# Nanobody design against the RNA-binding protein KhpA

The starting design was a nanobody modelled with its CDR3 along the edge of a KhpA strand.

Target sequence: MGELVEIIAKALVDNPDEVEVNEIEGTQSVIIELKVAEEDMGKIIGKQGRIAKAIRTVVKAAAIKENKRVVVEIIQ

Starting nanobody: DVQLVESGGGSVQAGGSLRLSCAASGKTSSLFAMGWFRQAPGKEREGVAAGSSLTGRKYYADSVKGRFTVSLDNAENTVYLQMNSLKPEDTALYYCAAIGGGGIFTLGPDDYDYWGQGTQVTVSS

Here is the predicted structure of the unmutated complex.
């Protein structure tokens, strides 16, 4: 799951080389920590954008398929 | 299904404080984030502050940093917004919102699945 989020993020941010993803899988939830350049962070968190929409679409489908919460959180 | 009910809105003078509360009921076990949005007349709805129940991470709009504090009570499925040093430009209808199932935790309104009906906050000069 995290690998797909990483691919989407790298394709859409201004600074793809600063994208890092860490996946923490539990029994009831998957947490995907997404680190991006500071200038990209504000674009994702503060407004609806192409990046947030693309990631949301994928993780909502994965949550249904796996019957788990699948969450992307942006870290500094 | 999830229902969100806001309370705590009202009128205050500039410089005053208010505390908003929002309780979630129904199928709340899927929720992982709750937060606050606002909409002033003639403007688009904007994110104010939100928190993750999974990690404790919080986001704030730049316009409210240092003045507003979001907090979550996971046992009660409740999110709070402490609003200090209020300004007339904070006047708006304040909405509670939540994300459940799968999602990305942001301050973008399109990323939120469940919405309350709103509580009015009015700040007079």
């Amino acid at each position: 799951m995290g690998e797909l989020v990483e691919i989407i993020a790298k394709a859409l941010v201004d600074n793809p080389d600063e994208v890092e993803v860490n996946e923490i899988e539990g029994t009831q939830s998957v947490i995907i920590e997404l680190k991006v350049a500071e200038e990209d962070m504000g674009k994702i968190i503060g407004k609806q954008g192409r990046i947030a929409k693309a990631i949301r679409t994928v993780v909502k489908a994965a949550a249904i398929k796996e019957n788990k919460r699948v969450v992307v959180e942006i870290i500094q | 299904d999830v229902q969100l009910v806001e309370s705590g809105g009202g009128s205050v003078q500039a410089g005053g404080s208010l505390r908003l509360s929002c309780a979630a009921s129904g199928k709340t076990s899927s929720l992982f984030a709750m937060g606050w949005f606002r909409q002033a007349p003639g403007k688009e709805r904007e994110g104010v502050a939100a928190g993750s129940s999974l990690t404790g991470r919080k986001y704030y709009a730049d316009s409210v940093k240092g003045r507003f504090t979001v907090s979550l009570d996971n046992a009660e499925n409740t999110v709070y917004l402490q609003m200090n040093s209020l300004k007339p430009e904070d006047t708006a209808l304040y909405y509670c919102a939540a994300i459940g199932g799968g999602g990305i935790f942001t301050l973008g309104p399109d990323d939120y699945d469940y919405w309350g009906q709103g509580t009015q906050v009015t700040v007079s000069s």

Numbering is sequential along each chain, not an antibody scheme. Binder G101, G103 and F105 made backbone hydrogen bonds with the strand at target V70 and V72. Binder I104, T106 and L107 lay against neighboring helices, while CDR2 met target I31, V71 and E73.

All structures and binding outcomes here were computed, not measured. Each candidate applied swaps to the incumbent, the best design up to that point.

## 1. F32W+G102L

Binder F32 rested against target V71, and the G102 backbone hydrogen-bonded to target K60. The candidate was predicted to be a much weaker binder than the starting design.

W32 additionally reached target E73, and L102 lay against target K60 and V70. Backbone bonds from binder L31, G100 and G101 disappeared, suggesting that added bulk had displaced the loops.

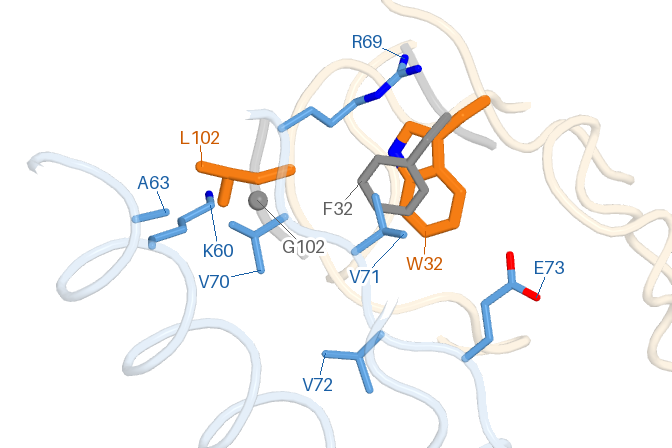
G102L and F32W near target K60, V70, V71 and E73, with old side chains gray, new ones orange and target residues blue. Here and below, any dashes link polar atoms that lie close in one sampled model; only those that persist from model to model count as bonds in the text.

## 2. L54V+G102K

Binder L54 touched target I31 and V71, and G102 bonded to target K60. With these swaps, binding was expected to increase, and the candidate became the incumbent.

V54 kept only target I31. K102 lay along target A63 and E66 and hydrogen-bonded to the latter's backbone. Lysine's flexible stem and polar tip may have suited this helix end, though neither swap was tested alone.

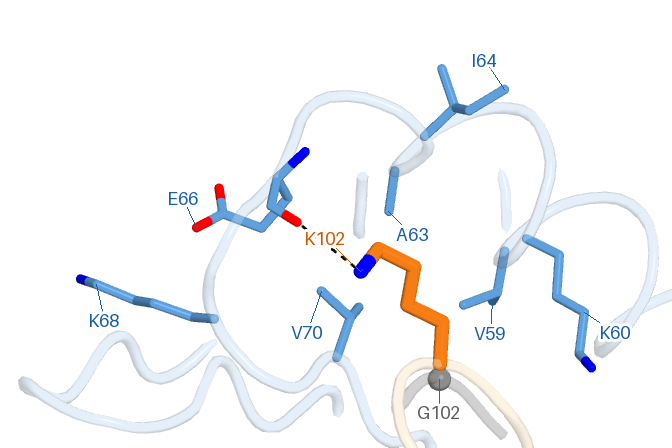
G102K near target A63, I64, E66 and K68.

## 3. S29T+S30E

Binder S29 and S30 only grazed target R69. The swaps were predicted to leave the nanobody about as able to bind, so the incumbent stayed.

Both new residues remained marginal, and E30 formed no salt bridge with target R69.

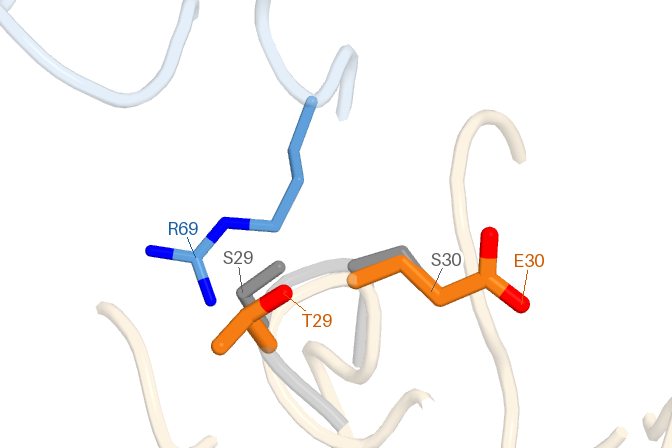
S29T and S30E near target R69.

## 4. T106V

Binder T106 sat against target I45. The computed verdict was strongly unfavorable.

No reliable binding geometry emerged. Valine replaces threonine's hydroxyl with a methyl, and the contacts did not explain why that mattered so much.

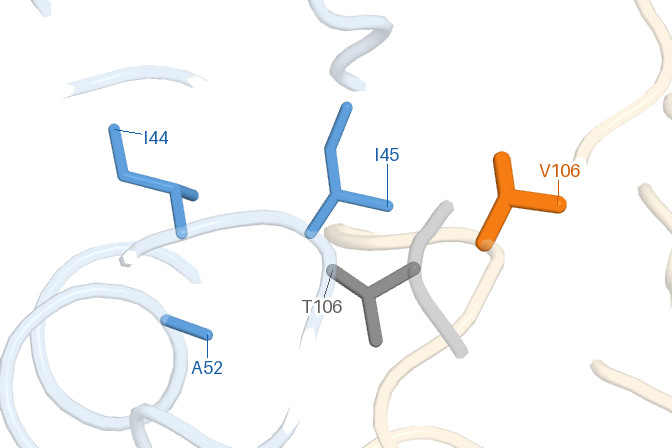
T106V overlaid on the earlier pose, near target I44, I45 and A52.

## 5. F105I

Binder F105 paired its backbone with target V72 and leaned on target E73. Predicted affinity was far lower than the incumbent's.

I105 kept both contacts and added target V71, but binder L31, G101 and K102 lost hydrogen bonds. A branched side chain may have fitted the strand less well than a flat ring.

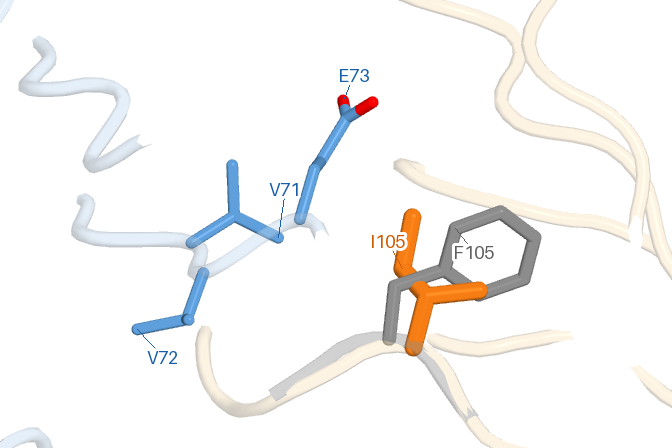
F105I beside target V71, V72 and E73.

## 6. S53T

Binder S53 made only glancing contact with target R69. The candidate was modelled as a stronger binder and became the incumbent.

T53 was equally peripheral, so the contacts did not explain the gain. Its extra methyl may have steadied CDR2.

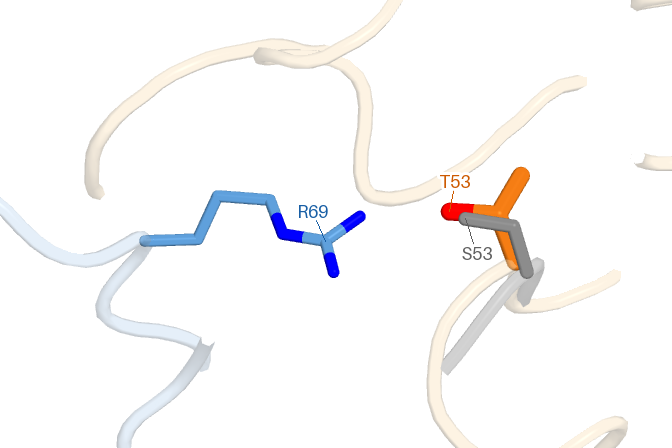
S53T near target R69.

## 7. T106V

Binder T106 still lay against target I45, now with T53 present. Binding was expected to decrease sharply.

V106 scarcely reached target I45, and binder L31 and G101 lost their backbone bonds to target R69 and V70. In this background, valine apparently shifted the loop without improving its fit.

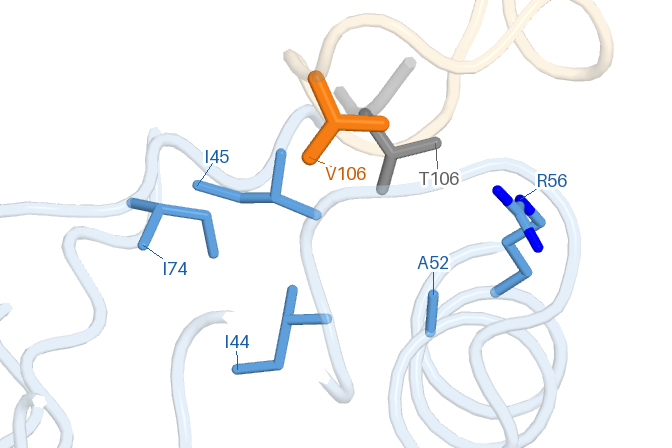
T106V near target I44, I45 and A52.

## 8. D111F

Binder D111 formed a salt bridge with target R56. The swap was predicted to leave the nanobody far less able to bind.

F111 covered target A52, K53 and R56, but the bridge was gone, along with hydrogen bonds from binder L31, G101 and K102. Here the ring's contacts seemingly failed to offset those losses.

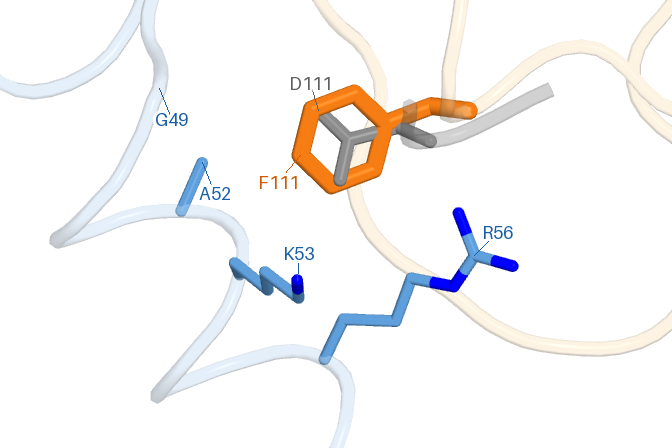
D111F near target G49, A52, K53 and R56.

## 9. F105E+T106I

Binder F105 contacted target V72 and E73, and T106 touched target I45. The modelled verdict was heavily unfavorable.

The candidate could not be placed with confidence. Glutamate beside target E73 might have been repelled, but its effect was inseparable from the isoleucine's.

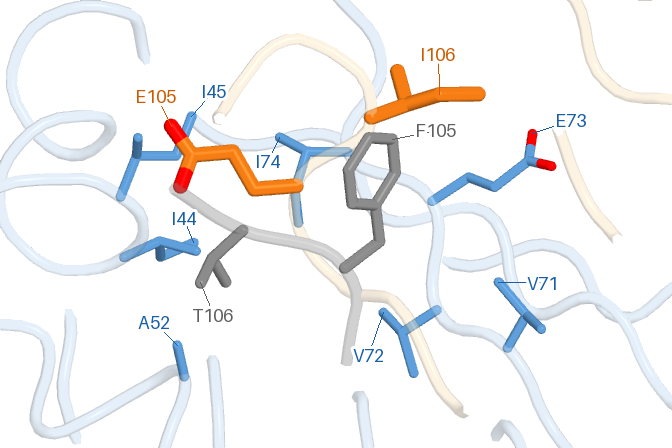
F105E and T106I near target I45, V72 and E73.

## 10. T53V+G101T+T106L

Binder T53 brushed target R69, G101 paired with the backbone of target V70, and T106 met target I45. Computed affinity fell far below the incumbent's.

The modelled placement was unreliable. Threonine may have restricted a backbone that needed glycine's freedom, though any of the swaps could have contributed.

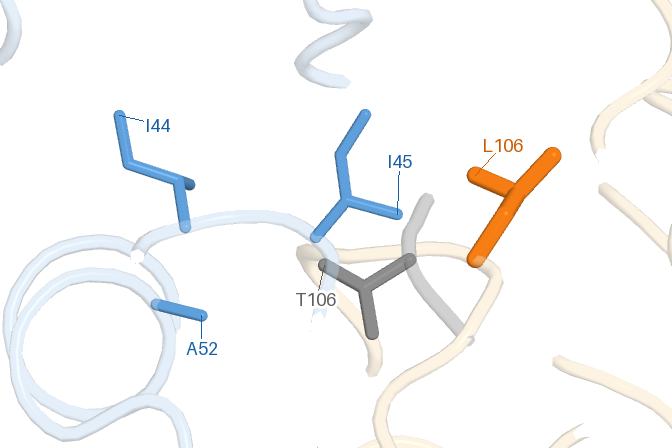
T106L overlaid on the earlier pose, near target I44, I45 and A52.

## 11. S29F

Binder S29 lay at the fringe, near target R69. The candidate was predicted to be a much weaker binder.

F29 gained no firm contact. Binder L31 lost its bond to target R69, and K102 left target E66, suggesting that the ring disturbed neighboring loops.

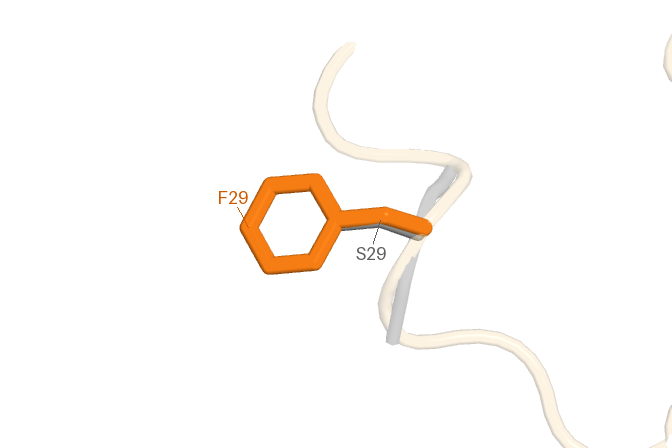
S29F, with the earlier binder overlaid on the new pose.

## 12. S29G+L31V

Binder S29 skimmed target R69, to which the L31 backbone hydrogen-bonded. Binding was expected to stay roughly level, and the incumbent was retained.

G29 remained peripheral and V31 preserved the bond, which probably did not need leucine's longer side chain.

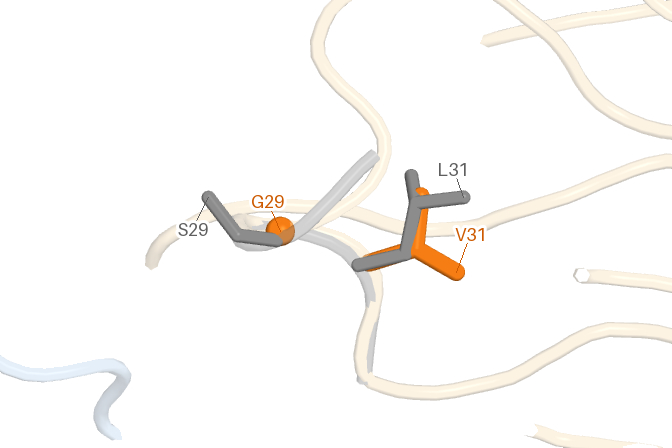
L31V and S29G on the binder.

## 13. I104L+D110F

Binder I104 nestled among target A52, I55, R56, V72 and I74, while the D110 backbone bonded to target R56. The swaps were predicted to leave the nanobody much less able to bind.

L104 lost target I55 and R56. F110 rested against target R56 without the bond, and binder S52 lost its hydrogen bond to target E73. Poorer pocket filling or the loss of an acid near a basic helix could have been responsible.

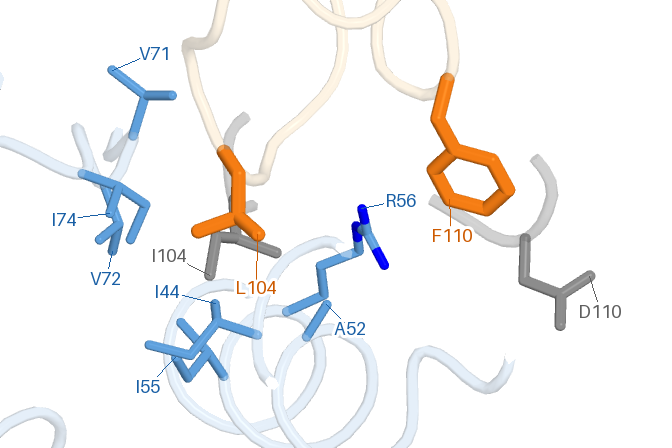
I104L and D110F near target A52, I55, R56 and V72.

## 14. S29L+S30Y

Binder S29 and S30 had little contact with target R69. The computed verdict was decidedly unfavorable.

L29 found no lasting partner. The Y30 backbone bonded to target R69 in place of binder L31, and K102 lost target E66. The larger residues probably repositioned CDR1.

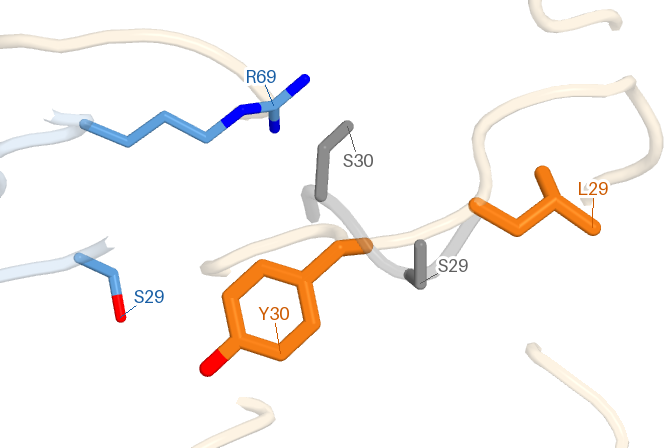
S30Y and S29L near target S29 and R69, with the earlier binder overlaid on the new pose.

## 15. V54I+T106V+D111F

Binder V54 touched target I31, T106 touched target I45, and D111 was salt-bridged to target R56. Predicted affinity was higher, and the candidate became the incumbent.

I54 spanned target S29, I31 and R69, V106 met target I44 and I45, and F111 covered target G49, A52, K53 and R56. Binder D110 gained a salt bridge to target K53.

T106V and D111F had each been strongly unfavorable in prediction when alone, but this time the backbone bonds from binder L31 and G101 survived. The swaps may have supported a shared pose, and none could be credited individually.

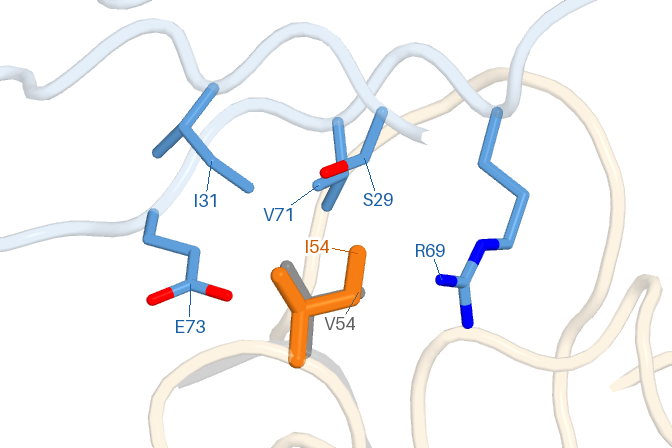
V54I near target S29, I31 and R69.

## 16. V106F

Binder V106 sat against target I44 and I45. The candidate was modelled as a far weaker binder.

F106 kept target I45 and reached target M41, I74 and Q76, but lost target I44. Binder I54 and Y59 also lost contacts, so the ring probably pushed the nanobody out of position.

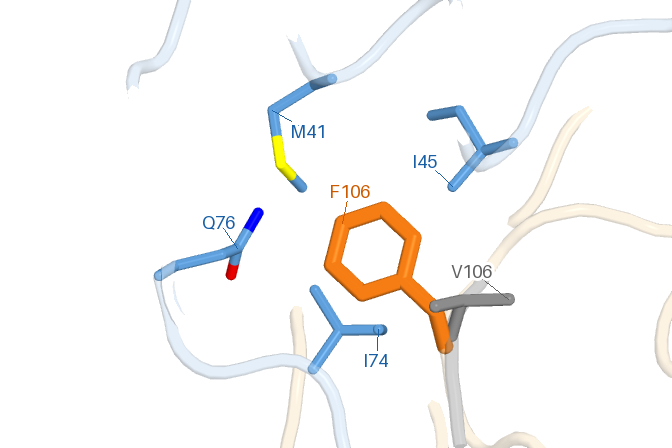
V106F near target M41, I45, I74 and Q76, with the earlier binder overlaid on the new pose.

## 17. R57Y+G108Y+F111W

Binder R57 formed salt bridges with target E33 and E73 and touched target I75. G108 grazed target I45 and G46, and F111 covered the target helix around A52. Binding was expected to drop steeply.

No trustworthy complex was obtained. Lost charge pairing and crowding by larger rings were both plausible causes.

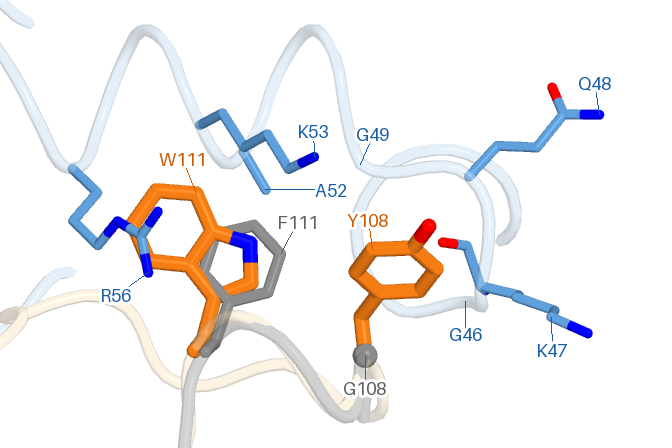
F111W and G108Y overlaid on the earlier pose, near target G46, K47, A52 and R56.

## Final design

Candidate 15 was the best overall, carrying S53T+L54I+G102K+T106V+D111F relative to the start. It was predicted to bind far better than the starting design, with a confidently modelled interface.

Final sequence: DVQLVESGGGSVQAGGSLRLSCAASGKTSSLFAMGWFRQAPGKEREGVAAGSTITGRKYYADSVKGRFTVSLDNAENTVYLQMNSLKPEDTALYYCAAIGGKGIFVLGPDFYDYWGQGTQVTVSS

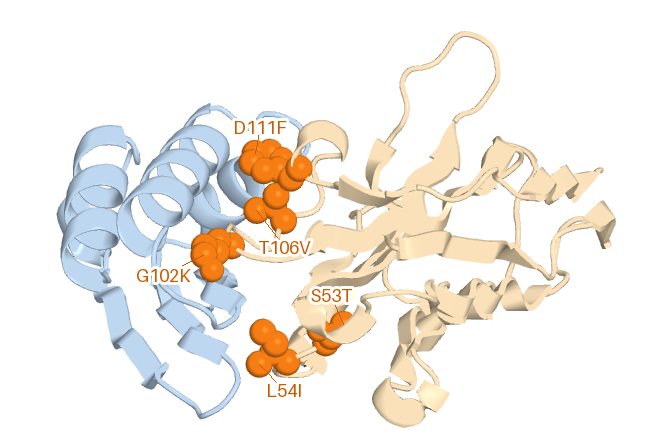
The final complex, with the target pale blue, the binder pale orange and side chains changed from the start as orange spheres.

## What the predictions favored

The predictions favored intact backbone pairing of binder G101, G103 and F105 with target V70 and V72. Around that core, they favored isoleucine at binder 104 in the pocket between helix and strand, phenylalanine at 105, and lysine at 102 reaching the backbone of target E66 and K68.

In CDR2, the preferred design had threonine at 53, isoleucine at 54 against target I31, and polar S52, T55 and R57 meeting target E73. Elsewhere, binder D110 paired with target K53, and framework E44 with target K47. Valine at binder 106 and phenylalanine at 111 were favored only together and with I54.

The predictions argued against bulk at binder 29, a ring at 106, and swaps that added side-chain contacts at the expense of the backbone bonds from binder L31 and G101.